# Replacements in a nanobody against a mannose-specific IIA component

The target was the mannose-specific IIA component of a PTS system from Selenomonadales.

Target sequence: MVGVLLTSHGELCKQLMESSAMIAGTAMQMRAVPLEKGENPEAYKERVRAALLELDTGAGVIVLVDVLGGTPYNTVGFLSRTADIQIITGMNLPMVLSLTLERDESSEICDLVEQVSAGARDGIKVLCRKNKEE

Starting nanobody, numbered sequentially rather than by an antibody scheme: DVQLVESGGGLVQAGGSLRLSCAASGFTFSKYNMYWGRQAPGKGREWVSGISRNSRHTAYAKSVKGRFTISRDNAKNTLYLQMNNLKPEDTALYYCARQVLNQLGKYYWGQGTQVTVSS

Every structure and binding outcome here came from computational prediction, and none was measured in an experiment.

Step 1. We began with binder Tyr35 to Lys, in CDR1. The tyrosine had rested against target Leu53 and hydrogen-bonded to its backbone. With lysine introduced, the predicted affinity fell sharply, so the starting design remained the parent, meaning the best design so far. The variant had no reliable placement on the target, probably because a flexible, charged chain was a poor substitute for a ring against leucine.

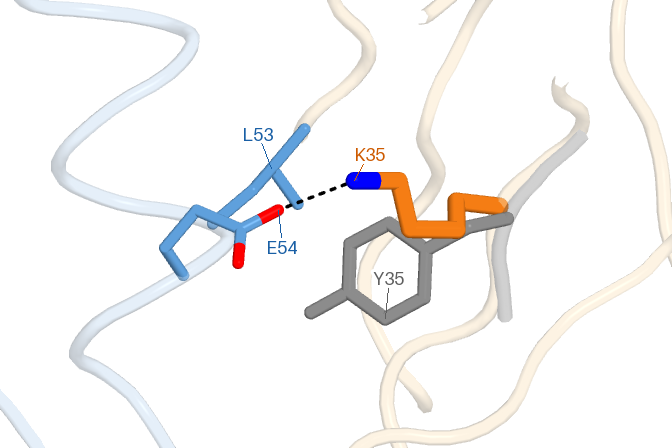
Binder Tyr35 to Lys beside target Leu53 and Glu54, with the old side chain in gray, the new one in orange and target residues in blue. Dashes in these pictures mark polar contacts in a single prediction; the description keeps to bonds found in a majority of the models.

Step 2. Next came binder Gln99 to Arg, in CDR3, where the glutamine had hydrogen-bonded to the backbone of target Glu54. The binder bearing arginine was predicted to underperform the parent by a wide margin and was dropped. Its position on the target was uncertain; arginine may have been too long for a site so near the target backbone.

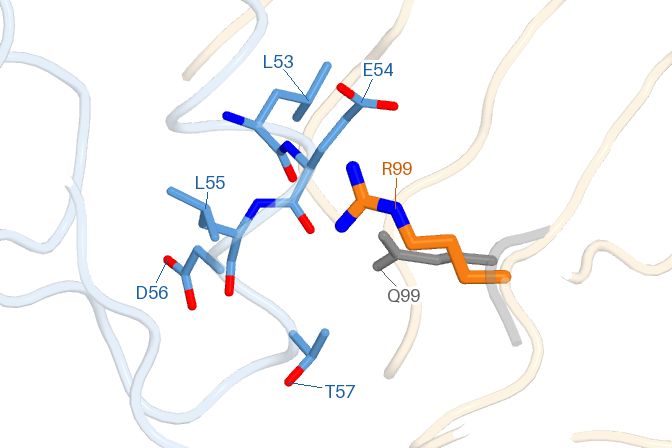
Binder Gln99 to Arg, overlaid on the parent's pose, with target Leu53 through Thr57.

Step 3. Also in CDR3, we tried binder Tyr107 to His. The tyrosine had hydrogen-bonded to target Glu54. Predicted binding by this variant far surpassed that of the parent, and it became the new parent. Histidine kept the bond, while binder Tyr35 now lay against Glu54 and binder Trp47 hydrogen-bonded to it. Binder Asn33 lost its packing against target Leu53. The smaller ring perhaps let the nanobody settle more closely around the glutamate.

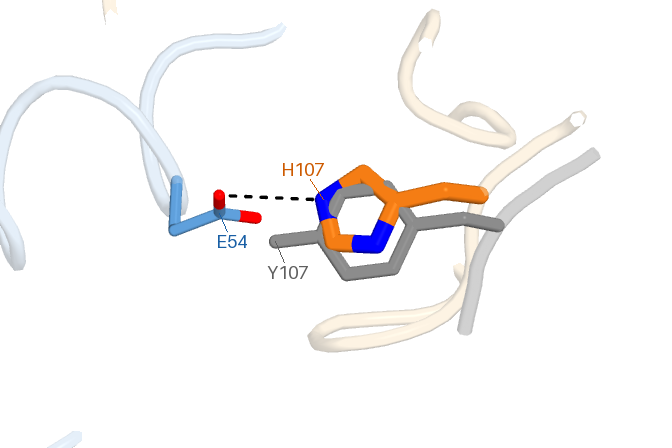
Binder Tyr107 to His beside target Glu54.

Step 4. We then changed binder Gln103 to His, at a CDR3 position whose backbone had hydrogen-bonded to target Gln29. As a result, much of the computed affinity was lost, and glutamine stayed. No dependable complex emerged, and a contact made through the backbone did not explain why the side chain mattered so much.

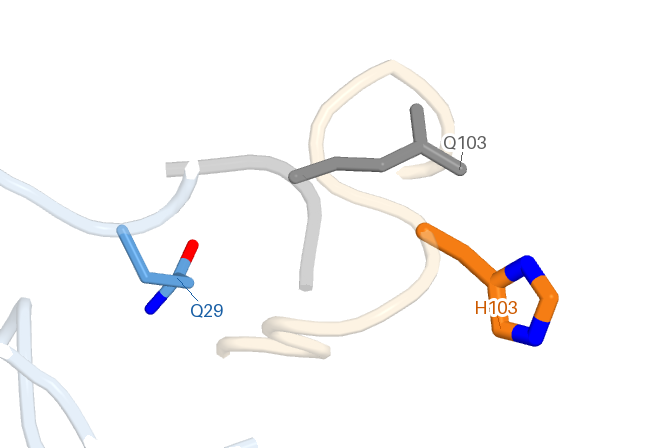
Binder Gln103 to His, overlaid on the parent's pose, with target Gln29.

Step 5. Over in CDR2, the replacement was binder Arg53 to Glu. The arginine had formed a salt bridge with target Asp56 and leaned on target Gly58. Given glutamate, the variant was expected to fall far short of the parent in binding, and it was set aside. It could not be placed with confidence, plausibly because attraction to Asp56 had turned into repulsion.

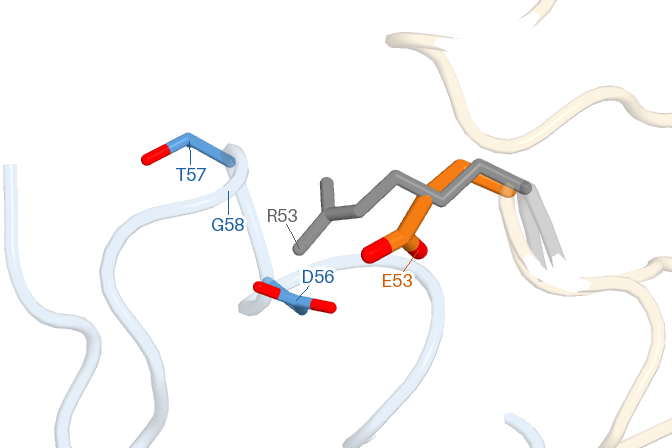
Binder Arg53 to Glu, overlaid on the parent's pose, with target Asp56, Thr57 and Gly58.

Step 6. We returned to CDR3 with binder Gln99 to Lys. In this parent, the glutamine had hydrogen-bonded to the backbone of target Glu54 and Asp56 and touched Thr57. With lysine, the modelled binder held the target far less firmly, so glutamine was retained. As with arginine, no clear binding arrangement appeared. Despite the acidic residues nearby, this spot seemed to suit a neutral amide better than a long, positive side chain.

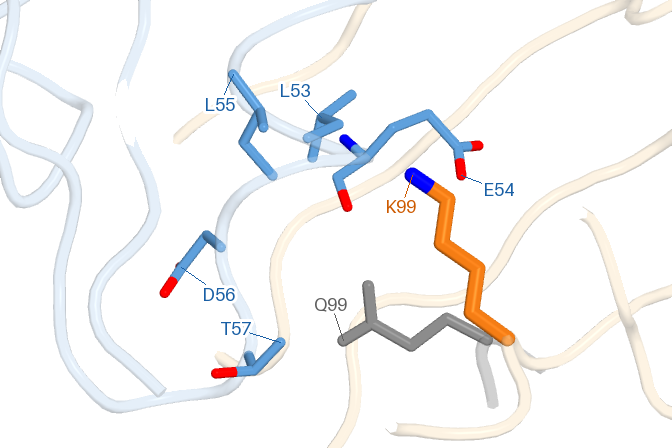
Binder Gln99 to Lys, overlaid on the parent's pose, with target Leu53 through Thr57.

Step 7. Then came binder Ala59 to Asp, in CDR2. The alanine had sat against Arg49 and Ala50 on a target helix. With aspartate introduced, predicted affinity dropped steeply, and the parent stood. The variant found no convincing position. Although Arg49 offered a possible charge partner, there may have been too little room, or too little water, for a carboxylate against the helix.

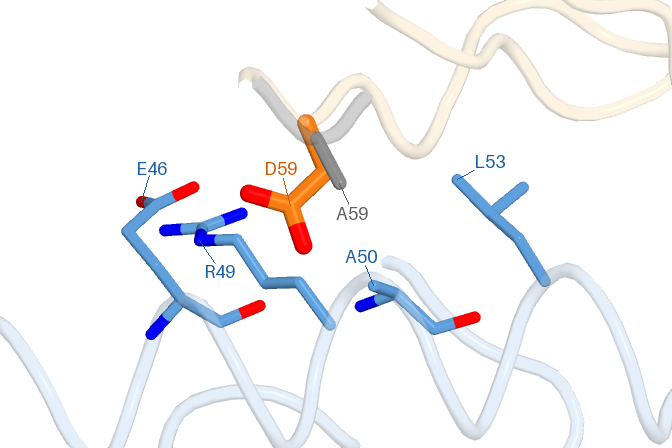
Binder Ala59 to Asp, overlaid on the parent's pose, with target Glu46, Arg49, Ala50 and Leu53.

Step 8. Back in CDR1, we tried binder Tyr35 to Ala. The tyrosine had lain against target Leu53 and Glu54, with a hydrogen bond to the Leu53 backbone. The binder bearing alanine greatly underperformed the parent in the prediction and was discarded. Its contacts could not be assigned reliably. Since alanine brought no charge, the missing ring was the likeliest cause it shared with lysine.

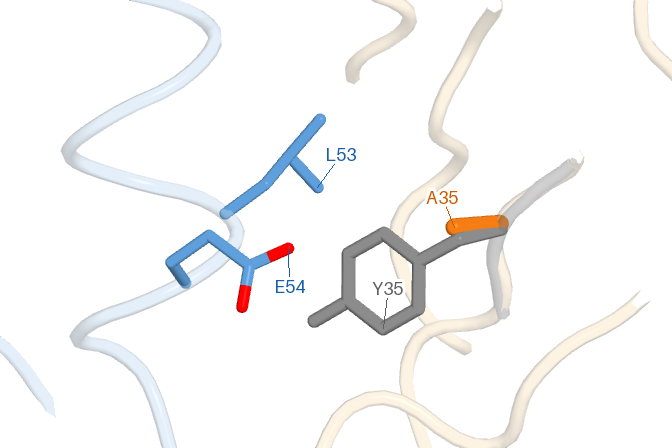
Binder Tyr35 to Ala, overlaid on the parent's pose, with target Leu53 and Glu54.

Step 9. Binder Arg53 to Ser replaced the side chain that had paired with target Asp56 and touched Gly58. Computed binding by the serine variant trailed far behind that of the parent, so arginine stayed. Again there was no trustworthy complex to inspect. Serine was neutral, which suggested that losing arginine's charge and reach was costly even without repulsion.

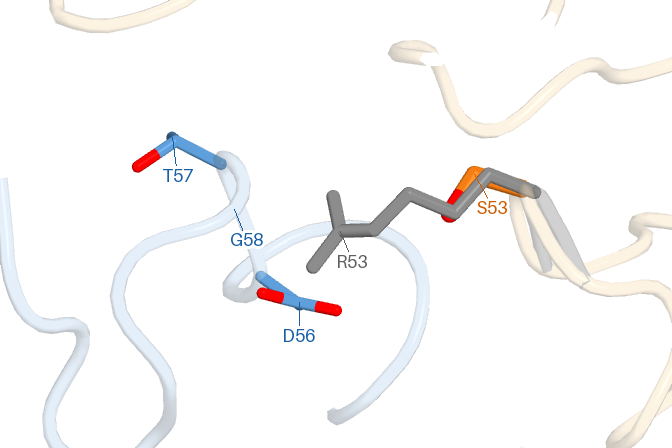
Binder Arg53 to Ser, overlaid on the parent's pose, with target Asp56, Thr57 and Gly58.

Step 10. We moved to binder Leu101 to Ile, in CDR3, where leucine had rested on Thr57 in a target loop. As a result of this replacement, a great deal of predicted affinity was lost, and leucine was kept. Isoleucine still lay against Thr57, so the contacts did not account for the loss. Branching nearer the backbone may have disturbed the shape of CDR3.

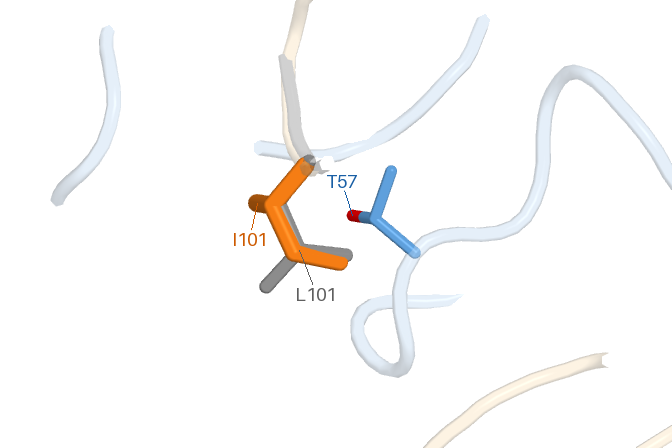
Binder Leu101 to Ile beside target Thr57.

Step 11. Next was binder His57 to Leu, in CDR2. The histidine had touched target Arg49, Leu53, Thr82 and Ala83, hydrogen-bonding to Thr82 and the Arg49 backbone. Given leucine, the variant was expected to surpass the parent in binding, and the replacement was carried forward alongside His107. Leucine kept only the packing against Arg49 and Leu53. A nonpolar group apparently suited Leu53 and the hydrocarbon stem of Arg49 well enough to outweigh the lost hydrogen bonds.

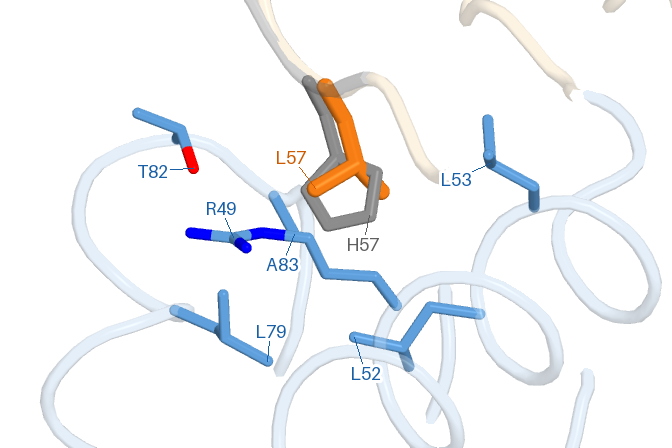
Binder His57 to Leu among target Arg49, Leu52, Leu53, Leu79, Thr82 and Ala83.

Step 12. Binder Gln103 to Gly revisited the residue whose backbone had bonded to target Gln29. With glycine, the binder was predicted to hold the target much less firmly, and the parent was unchanged. The bound arrangement was left unresolved. Both glycine and histidine could in principle have made that backbone bond, so glutamine perhaps helped maintain the loop shape that presented it.

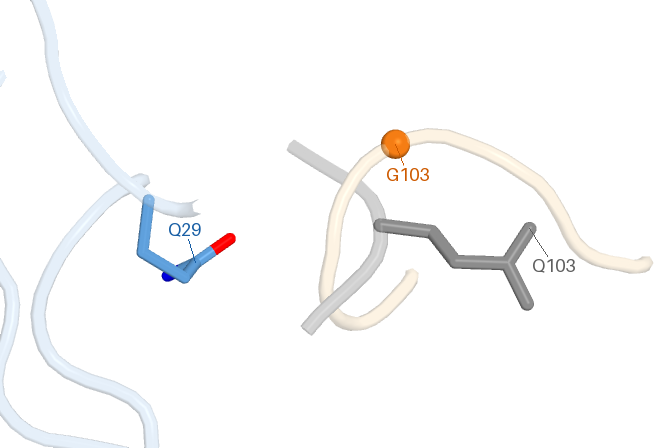
Binder Gln103 to Gly beside target Gln29.

Step 13. We then tried binder Leu57 to Ser, where leucine had nestled against target Arg49 and Leu53. Modelled binding by this variant trailed that of the parent, so leucine remained. Serine only grazed target Leu53 and Thr82, and was probably too small and polar to cover the patch.

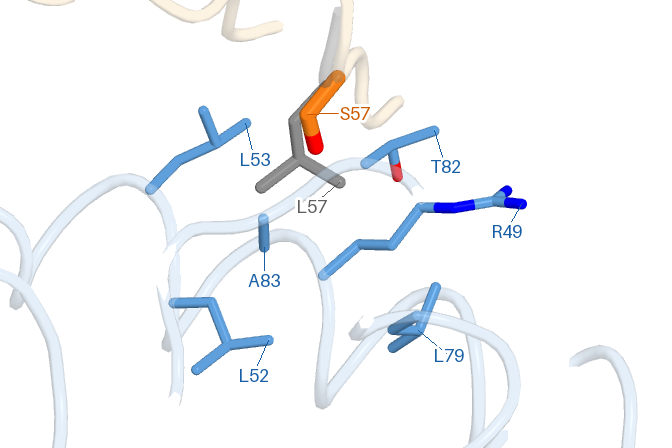
Binder Leu57 to Ser among target Arg49, Leu52, Leu53, Leu79, Thr82 and Ala83.

Step 14. Binder Tyr35 to Phe altered the residue that had covered target Leu53 and Glu54 and bonded to the Leu53 backbone. As a result, predicted affinity was gained, and this variant became the parent. Phenylalanine preserved the packing without the hydrogen bond, and binder Arg56 newly rested on target Thr82. Taken with lysine and alanine, this suggested that the ring was what mattered, while the hydroxyl may have cost more to bury than its bond repaid.

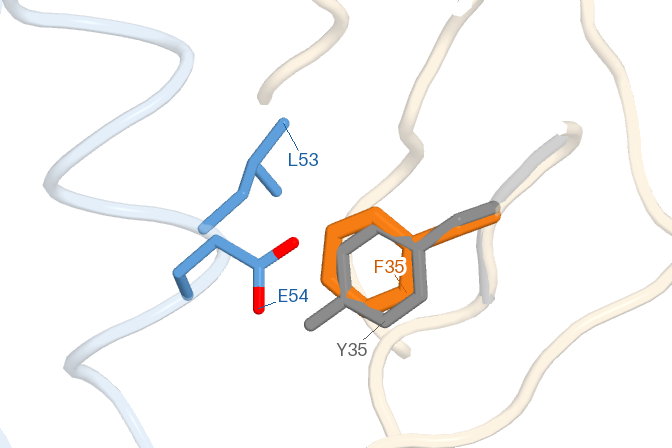
Binder Tyr35 to Phe beside target Leu53 and Glu54.

Step 15. In CDR3, we changed binder Leu104 to Glu. The leucine had contacted target Arg31, Glu54 and Leu55, and its backbone had hydrogen-bonded to Gln29. With glutamate introduced, computed affinity fell, and the parent was kept. Glutamate formed a salt bridge with Arg31 and touched Gln29 and Leu55, while binder Gln99 gained a bond to the backbone of target Asp56. However, the Glu54 contact and the Gln29 hydrogen bond disappeared. The new charge pair seemingly could not make up for these and for the loss of a nonpolar side chain.

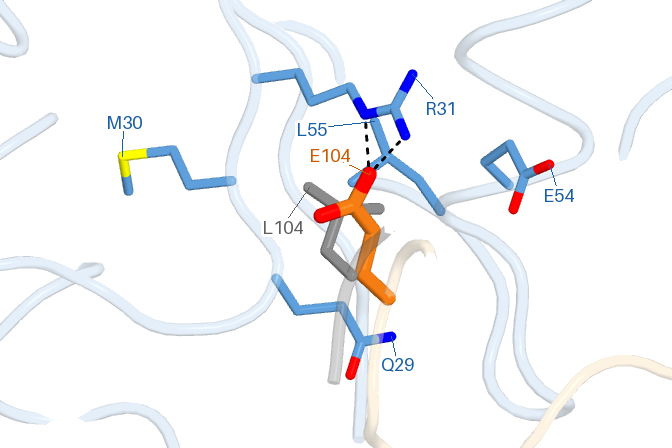
Binder Leu104 to Glu among target Gln29, Met30, Arg31, Glu54 and Leu55.

The best design of the series carried Tyr107 to His, His57 to Leu and Tyr35 to Phe. It was predicted to bind far better than the start, with a confidently modelled interface.

Final sequence: DVQLVESGGGLVQAGGSLRLSCAASGFTFSKYNMFWGRQAPGKGREWVSGISRNSRLTAYAKSVKGRFTISRDNAKNTLYLQMNNLKPEDTALYYCARQVLNQLGKHYWGQGTQVTVSS

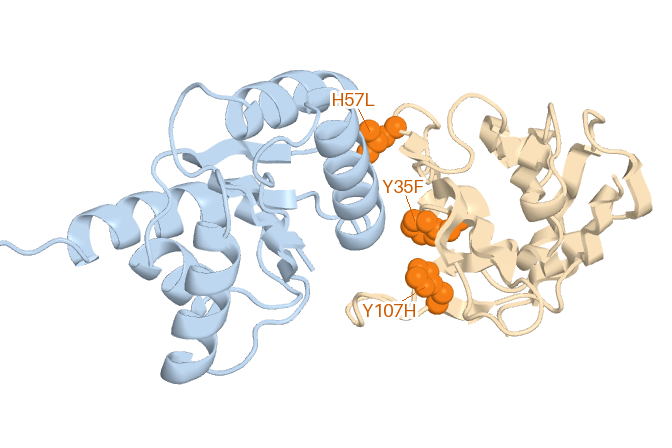
The whole final complex, with the target in pale blue, the binder in pale orange and the side chains that differ from the start as orange spheres.

So what did this target want? The predictions favored a binder gathered around the target helix bearing Arg49, Ala50, Leu53 and Glu54, and the loop after it. Against that helix, they preferred a plain aromatic ring at binder position 35, a nonpolar leucine at 57, a small alanine at 59 and histidine over tyrosine at 107. Toward the loop, they favored binder Arg53 pairing with target Asp56, a neutral binder Gln99 bonding to the target backbone, and binder Leu101 on target Thr57. Binder Gln103 and Leu104 were preferred beside target Gln29.

The predictions argued against adding charge at binder positions 35, 59, 99 or 104 in the forms tried, even with an opposite charge nearby. They also disfavored giving up Arg53, cutting positions 35 or 57 down to small side chains, and substituting isoleucine at 101 or histidine or glycine at 103. At positions 35 and 57, they favored well-fitted nonpolar contact over extra hydrogen bonds.